The target is a nuclear transport factor 2 family protein from Kineosporia, or possibly one domain of it.

Target sequence: MSTALPTVIVQWLDRINHRDAQGAGECFAEDAVFHYAMPHPPVRGRDGIRGMFAGQAATYVKISWEVTAFAVDGPRVWMERVDRFFTAQGREIAIECAGVAEVHDGLITEVRDYVDLSTWEQRSKS

Starting nanobody, numbered sequentially along the chain: DVQLVESGGGLVQPGGSLRLSCAASESTYNMVNAAWYRQGPGEQRELVAVILIYDSTKYADSVKGRFTISRDNAKNMVYLLMSNLRPEDTAVYYCNRFIEGPWGQGTQVTVSS

Folding the sequences together gives this model.
């Protein structure tokens, strides 16, 4: 039983927090699937997932995703996060998220995130 | 090689409307983050509109309130609805996966009185 986040999850979040989209994408399997807001259609494939992170990195001057709770059950990593995004004007947009990541052979193969999109919409307004 | 195909351009009078479309030659080329750019005569290519996940959108100041970017993820299509067109909107319009190539041939929009 692991009481720590898998190395690849720590690496992924670190690269997100450094706005390193290429490095974040490399944490994913080539055919990985990323559900950024269940049940919306997912982003499929490493290249698409890297592109999703690249768009965020280009939009926000700082990104700070924080894991607030987690549990590891075999290949599944259950997390609660607060994902913080900072605009060029210095405003913080924070959104609470819960999700699960599947890890196989040291790579992330799937992420399923659950987020309140109405709250995101309200908070992302300036 | 993935190719982006822009369409929907044409000649329009000031105040008119056009809807541009963008398709990738391969359905697996994910367009979840997408942008429209334009390049006028003798000008550098400029960003016009961006759409990101969660339907977050951003627009150049010159087009705010007149242009709307949208996408249909099921069809892997991106659109630009242009309203209240002005002569200064005359340009070749390009789409891509926001900050990333490849570039297509673009679609010409000409707003002429």
């Amino acid at each position: 039983m692991s009481t720590a986040l898998p190395t690849v999850i720590v690496q992924w979040l670190d690269r997100i927090n450094h706005r390193d989209a290429q490095g974040a994408g490399e944490c994913f399997a080539e055919d990985a699937v990323f559900h950024y807001a269940m049940p919306h259609p997912p982003v499929r494939g490493r290249d698409g997932i890297r592109g999703m992170f690249a768009g965020q990195a280009a939009t926000y001057v700082k990104i700070s995703w924080e894991v607030t709770a987690f549990a590891v059950d075999g290949p599944r990593v259950w997390m609660e996060r607060v994902d913080r995004f900072f605009t060029a004007q210095g405003r913080e947009i924070a959104i609470e998220c819960a999700g699960v990541a599947e890890v196989h052979d040291g790579l992330i193969t799937e992420v399923r995130d659950y987020v309140d999109l109405s709250t995101w919409e309200q908070r992302s307004k300036s | 090689d993935v190719q982006l195909v822009e369409s929907g351009g044409g000649l329009v009078q000031p105040g008119g409307s056009l809807r541009l479309s963008c398709a990738a030659s391969e359905s697996t080329y994910n367009m979840v983050n997408a942008a429209w750019y334009r390049q006028g005569p003798g000008e550098q290519r400029e960003l016009v509109a961006v759409i990101l996940i969660y339907d977050s959108t951003k627009y150049a100041d010159s087009v705010k309130g007149r242009f709307t970017i949208s996408r249909d993820n099921a069809k892997n299509m991106v659109y630009l609805l242009m309203s209240n067109l002005r002569p200064e909107d005359t340009a070749v319009y390009y789409c891509n996966r926001f900050i990333e190539g490849p570039w297509g041939q673009g679609t010409q929009v000409t707003v002429s009185s």

All structures here, and all verdicts on whether a substitution strengthens or weakens binding, come from computation rather than measurement.

The first mutant changes the binder's CDR2, leucine 52 to glutamine and isoleucine 53 to glutamine. Leu52 lies against the target's Gly55 and Thr59, and Ile53 against its Tyr36 and Met52. Predicted affinity falls, so the starting design stays. No reliable binding mode emerges, perhaps because polar amides are poor partners for this largely nonpolar surface.

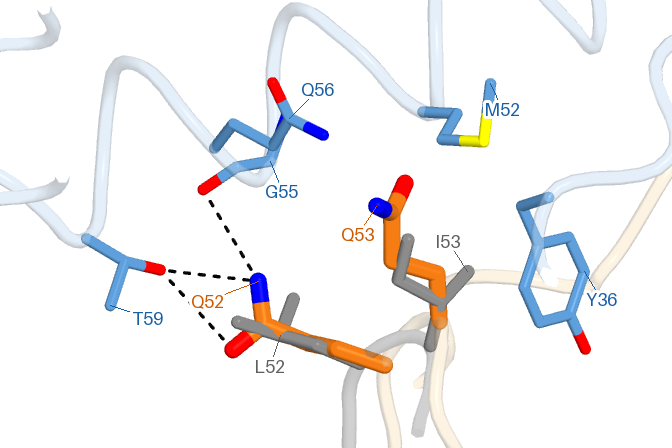
Glutamines at binder positions 52 and 53 near target Tyr36, Met52, Gly55 and Thr59, with old side chains gray, new ones orange and target residues blue. Here and below, any dashes link polar atoms that lie close in one sampled model; the text counts only contacts that most of the models share.

The next mutant takes tyrosine 54 to isoleucine in CDR2, and arginine 97 to glutamine and glutamate 100 to tryptophan in CDR3. Tyr54 hydrogen bonds to the backbone of target Tyr36 and contacts Tyr36, Ala37, Val115, Leu117 and Trp120. Arg97 and Glu100 form salt bridges with target Asp47 and Arg50, respectively. The combination is predicted to impair binding severely and is dropped. The binder cannot be placed with confidence, plausibly because a buried ring and both ion pairs disappear together.

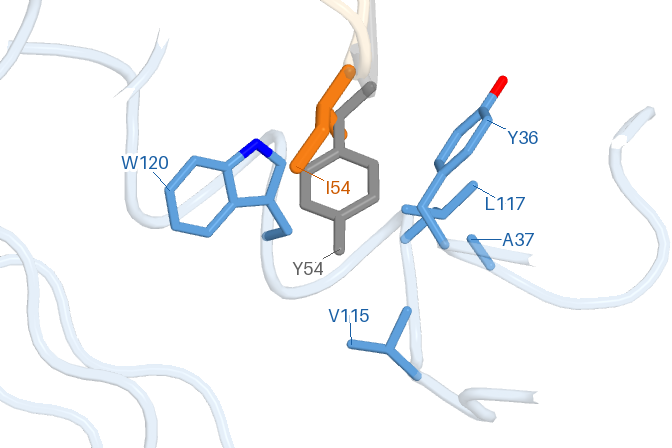
Tyrosine 54 to isoleucine, with target Tyr36, Ala37, Val115, Leu117 and Trp120.

In CDR1, where the binder rests on the target's Val43, we change asparagine 30 to methionine. This is expected to help, and the mutant becomes the best design so far. Met30 only grazes target residues 42 to 44 and Gly48, so its own contacts hardly explain the gain. A small resettling may: binder Val32, Ile53 and Ala74 pick up target Gly51, Gln56 and Pro41, although other contacts, including Tyr54's backbone hydrogen bond, are lost.

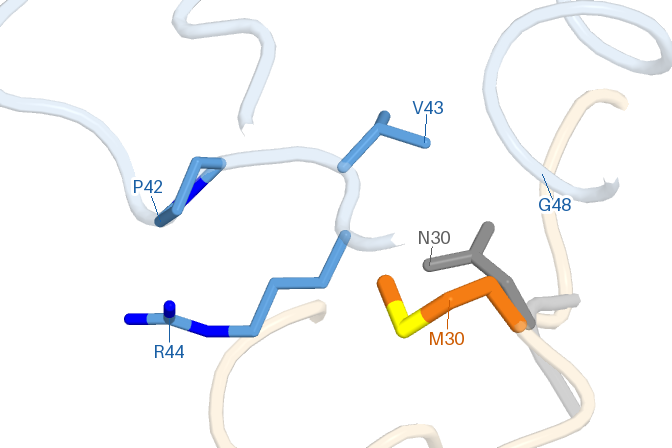
Asparagine 30 to methionine, with target Pro42, Val43, Arg44 and Gly48.

With Met30 in place, consider asparagine 33 to glutamate, leucine 52 to glutamine and glutamate 100 to proline. Asn33, in CDR1, hydrogen bonds to the backbone of the target's helical Gly51 and Met52, while Leu52 touches target Thr59 and Glu100 pairs with Arg50. The mutant scores below the best design so far and is set aside. It docks differently, with Glu33 hydrogen bonding to target Tyr36, Gln52 brushing Met52 and Pro100 making no lasting contact. The lost polar interactions may have been holding the original orientation.

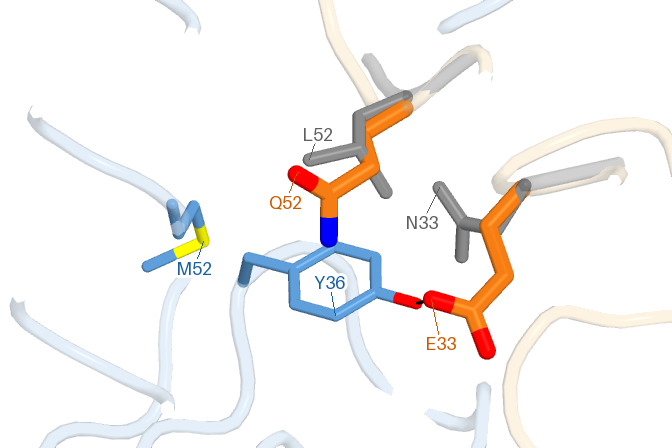
Asparagine 33 to glutamate and leucine 52 to glutamine near target Tyr36 and Met52, with the old binder superimposed on the new pose.

A single substitution follows, glutamate 100 to tryptophan, at the binder residue paired with target Arg50. Predicted affinity falls sharply, and Glu100 stays. The model finds no dependable pose. Since nothing else changes, this position is responsible, probably through the missing charge, the added bulk or both.

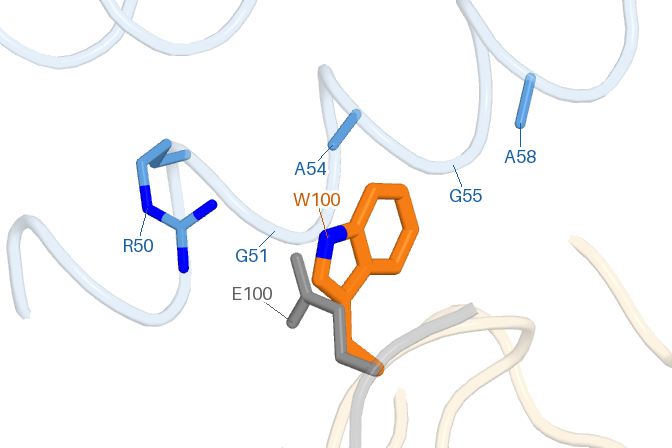
Glutamate 100 to tryptophan, with target Arg50, Gly51, Ala54, Gly55 and Ala58.

Now take asparagine 33 to phenylalanine and glutamate 100 to tyrosine. These replace the binder's link to the backbone of target Gly51 and Met52 and its link to Arg50. The pair is computed to be strongly unfavorable and is rejected. No convincing complex forms. A phenyl ring cannot make the amide's hydrogen bonds, and tyrosine has no charge to offer arginine, so either loss could contribute.

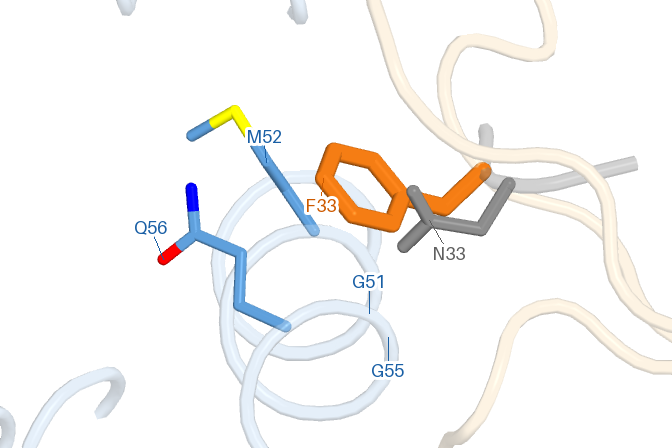
Asparagine 33 to phenylalanine, with target Gly51, Met52, Gly55 and Gln56.

Another mutant combines methionine 30 to asparagine, methionine 31 to tryptophan and isoleucine 99 to glycine. Met30 skims the target's loop around Val43, Met31 has no regular partner, and CDR3's Ile99 sits on target Ala58. The set is expected to hurt and is not kept. Asn30 and Gly99 make only glancing contact, Trp31 finds no partner, and binder Ser56 loses its hydrogen bond to target Trp120. Undoing Met30 and stripping the side chain from position 99 are both plausible causes.

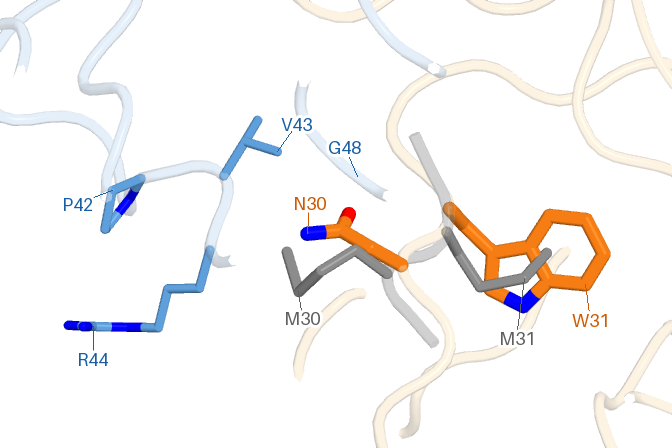
Methionine 30 to asparagine and methionine 31 to tryptophan, with target Pro42, Val43, Arg44 and Gly48.

Next come tyrosine 29 to arginine, in CDR1, and glutamate 100 to aspartate. Tyr29 lightly touches target Asp47, and Glu100 bridges to Arg50. This mutant scores far below the best design so far and is discarded. Arg29 gains a hydrogen bond to the backbone of target Arg44, but Asp100 scarcely reaches Arg50. Aspartate is one carbon shorter than glutamate, which suggests that reach matters as well as charge, though Arg29 may share the blame.

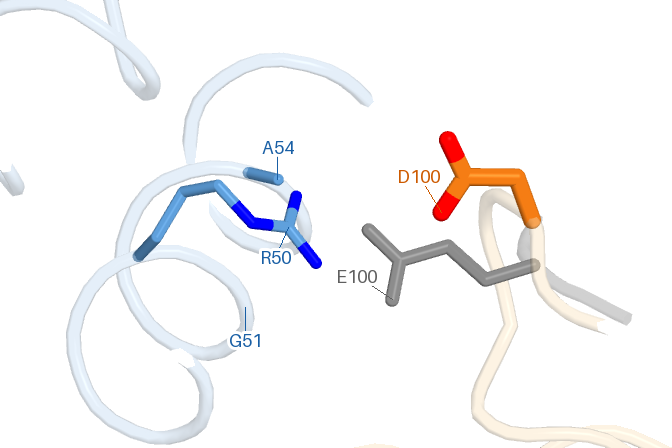
Glutamate 100 to aspartate, with target Arg50, Gly51 and Ala54.

We then try valine 32 to aspartate, isoleucine 53 to tyrosine and glutamate 100 to serine. Val32, in CDR1, nestles against target Val43, Gly51 and Met52, Ile53 meets Tyr36, Met52 and Gln56, and Glu100 holds Arg50. Predicted affinity drops steeply, and none of the three is retained. The binder has no well-defined placement. Burying a carboxylate among nonpolar groups is usually costly, and the salt bridge is gone too.

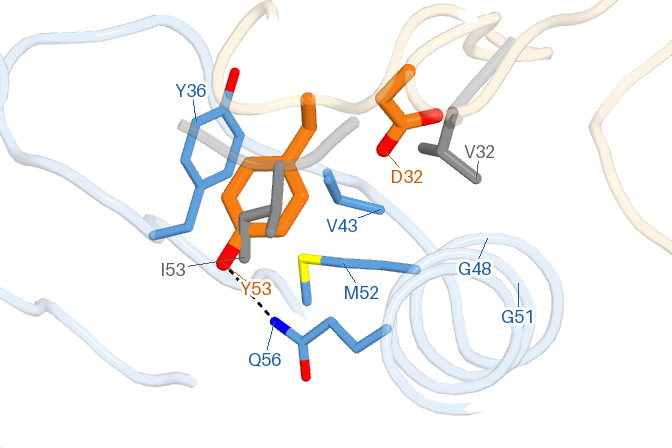
Valine 32 to aspartate and isoleucine 53 to tyrosine, with target Tyr36, Val43, Gly48, Gly51, Met52 and Gln56.

Two neighbors in CDR3 change together, phenylalanine 98 to tyrosine and isoleucine 99 to proline. Phe98 brushes Ala58 and Thr59 on the target's helix, and Ile99 contacts Ala58. The pair is predicted to improve binding, and both join Met30 in the best design so far. Tyr98 now rests on target Ala58, Pro99 covers Ala54 and Ala58, and binder Tyr54 regains its backbone hydrogen bond. Rings may fit well over these small alanines, and proline may stiffen the loop, but the two effects cannot be separated.

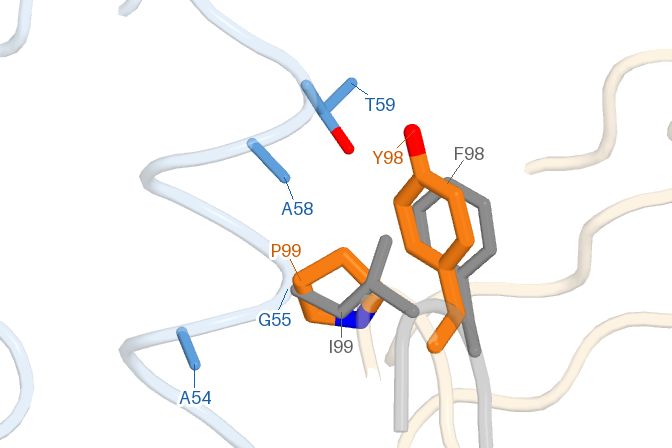
Phenylalanine 98 to tyrosine and isoleucine 99 to proline, with target Ala54, Gly55, Ala58 and Thr59.

On that background we make isoleucine 53 to phenylalanine, aspartate 55 to glycine and glycine 101 to lysine. Ile53 touches target Tyr36 and Met52, whereas the binder's Asp55 in CDR2 and Gly101 in CDR3 have no consistent contacts. Predicted affinity rises, and all three are carried forward. Phe53 keeps both partners and adds target Gln56, while binder Val32 returns to Tyr36, though Tyr54's backbone hydrogen bond lapses again. The larger ring may fill the space better. Gly55 and Lys101 stay clear of the target but could act through loop shape or overall charge.

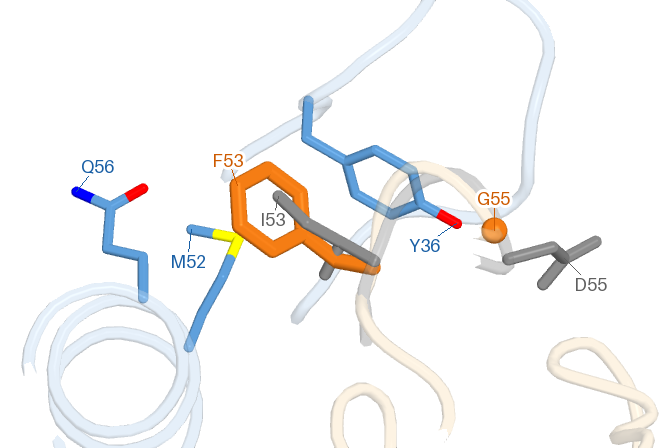
Isoleucine 53 to phenylalanine and aspartate 55 to glycine, with target Tyr36, Met52 and Gln56.

The following mutant has phenylalanine 53 to tyrosine and arginine 97 to glutamate. Phe53 contacts target Tyr36, Met52 and Gln56, and Arg97 pairs with Asp47 while lying near the like-charged Arg50. The result is computed to be highly unfavorable, so both originals remain. Tyr53 loses Gln56, Glu97 engages nothing steadily, and several CDR1 contacts disappear. Repulsion from target Asp47 is a likely cause, although the new hydroxyl at position 53 may also fit poorly.

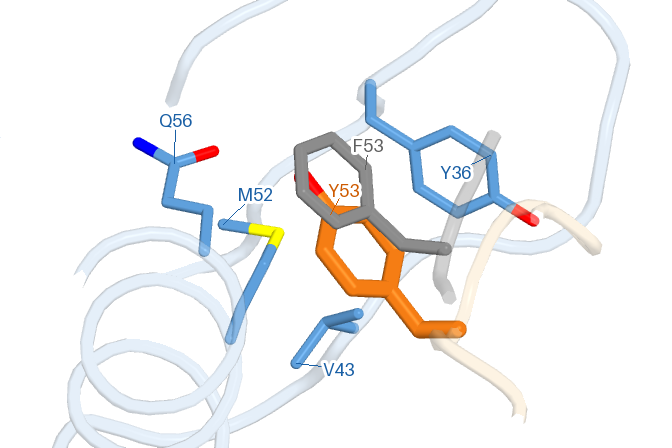
Phenylalanine 53 to tyrosine, with target Tyr36, Val43, Met52 and Gln56.

Tyrosine 29 to tryptophan alters a binder residue that now has no stable contact with the target. It is expected to hurt considerably and is not adopted. Trp29 just reaches target Asp47, while binder Val32 loses Tyr36 and Tyr54 loses Val115. These small differences do not explain so large a drop, and Tyr29 may instead support the shape of CDR1.

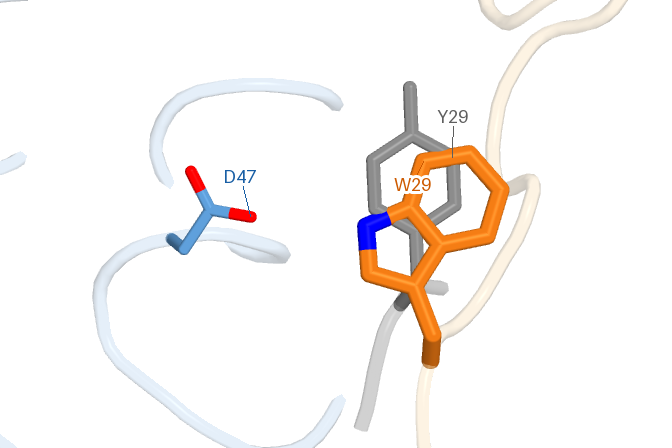
Tyrosine 29 to tryptophan, with target Asp47.

Consider next methionine 30 to asparagine, phenylalanine 53 to isoleucine and proline 99 to glycine. Met30 now lies on target Val43, Phe53 on Tyr36, Met52 and Gln56, and Pro99 on Ala54 and Ala58. Binding is predicted to be badly impaired, and the mutant is dropped. No trustworthy pose is found, perhaps because nonpolar surface shrinks in all three CDRs at once.

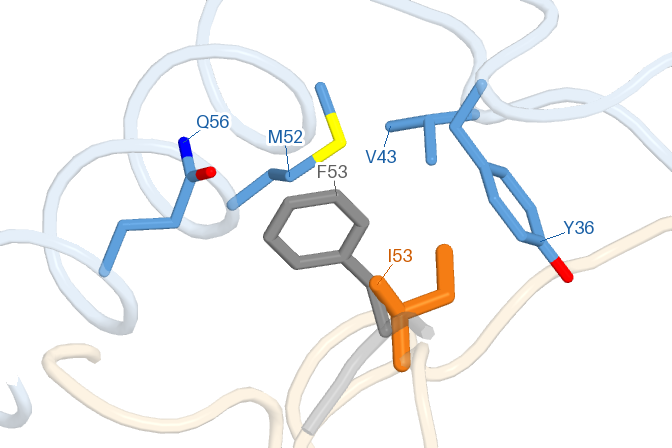
Phenylalanine 53 to isoleucine, with target Tyr36, Val43, Met52 and Gln56.

Arginine 97 to glutamine, made alone, replaces the binder residue that pairs with target Asp47 and sits close to Arg50. Predicted affinity falls, so Arg97 is kept. Gln97 makes only faint contact with target Arg50 and Gly51. The salt bridge appears to be worth more than any relief from separating two positive charges.

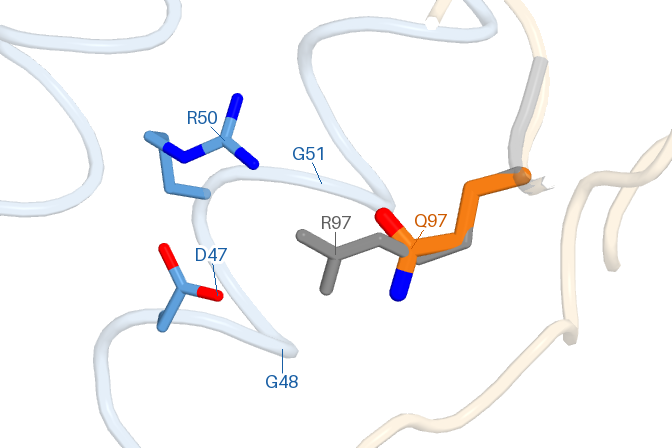
Arginine 97 to glutamine, with target Asp47, Gly48, Arg50 and Gly51.

Back in CDR2, we change phenylalanine 53 to leucine and tyrosine 54 to lysine. Phe53 meets target Tyr36, Met52 and Gln56, and Tyr54 fits among Tyr36, Val115, Leu117 and Trp120. The mutant scores well below the best design so far and is rejected. The binder shifts, Leu53 loses Gln56, Lys54 loses Val115, and framework Asn73 no longer hydrogen bonds to target Tyr36. Two broad rings probably suit this hydrophobic region better than a smaller side chain and a charged one.

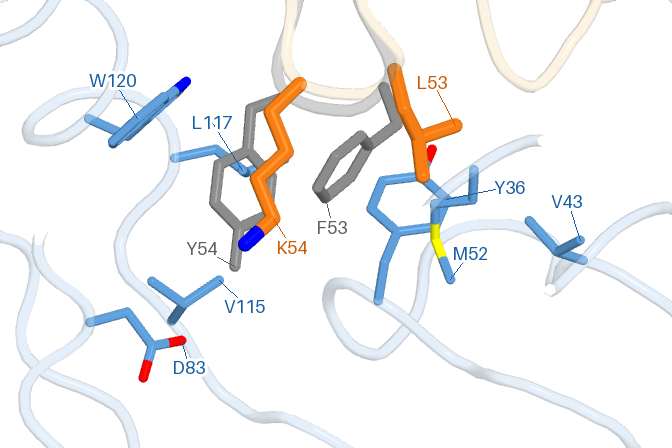
Phenylalanine 53 to leucine and tyrosine 54 to lysine, with target Tyr36, Val43, Met52, Asp83, Val115, Leu117 and Trp120.

Methionine 30 to asparagine and proline 99 to glycine now appear with Phe53 intact. Met30 contacts target Val43, and Pro99 covers Ala54 and Ala58. The pair is computed to be very unfavorable and is not carried forward. Asn30 still touches Val43, but Gly99 comes away from the helix. Glycine's flexibility and missing side chain probably matter, though Met30 was predicted to help on its own, so its removal may count too.

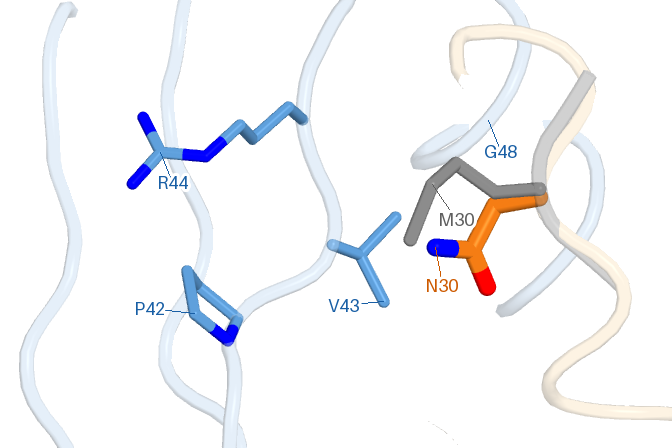
Methionine 30 to asparagine, with target Pro42, Val43, Arg44 and Gly48.

The best design overall carries Met30, Phe53, Gly55, Tyr98, Pro99 and Lys101. It scores far above the starting nanobody, and its interface is modelled with confidence.

Final sequence: DVQLVESGGGLVQPGGSLRLSCAASESTYMMVNAAWYRQGPGEQRELVAVILFYGSTKYADSVKGRFTISRDNAKNMVYLLMSNLRPEDTAVYYCNRYPEKPWGQGTQVTVSS

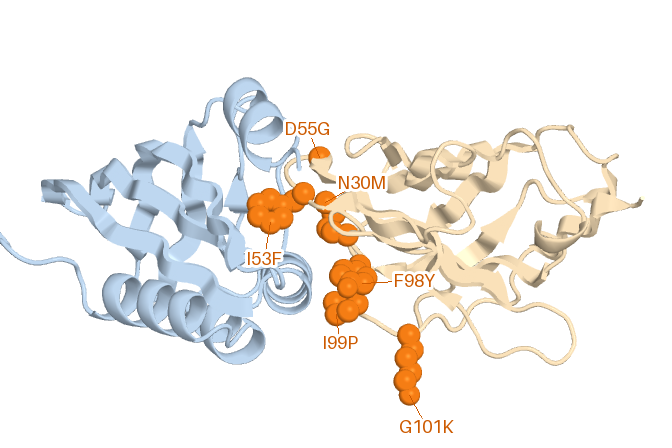
The whole final complex, with the target pale blue, the binder pale orange and the side chains that differ from the start as orange spheres.

The predictions favor a binder that covers the target's hydrophobic surface around Tyr36. Phenylalanine at binder position 53 meets Tyr36, Met52 and Gln56, tyrosine at 54 reaches Val115, Leu117 and Trp120, and nonpolar Met30 and Val32 cover Val43. Binder Ser56 adds hydrogen bonds to target Trp120 and Ser124, and Asn73 to Tyr36, though neither position was varied.

Along the target's helix from Asp47 to Thr59, they favor arginine at binder position 97 opposite Asp47 and glutamate at 100 opposite Arg50, each supported by a single substitution. The preferred design also keeps Asn33 bonded to the helix backbone and Leu52 on target Thr59, and lays Tyr98 and Pro99 over the helix's small side chains.

The predictions argue against breaking either salt bridge and against replacing binder Tyr29, despite its lack of steady contact. Less certainly, since these substitutions came in combinations, they discourage polar or charged replacements at binder positions 32 and 52 to 54, replacing Asn33, and glycine at 99.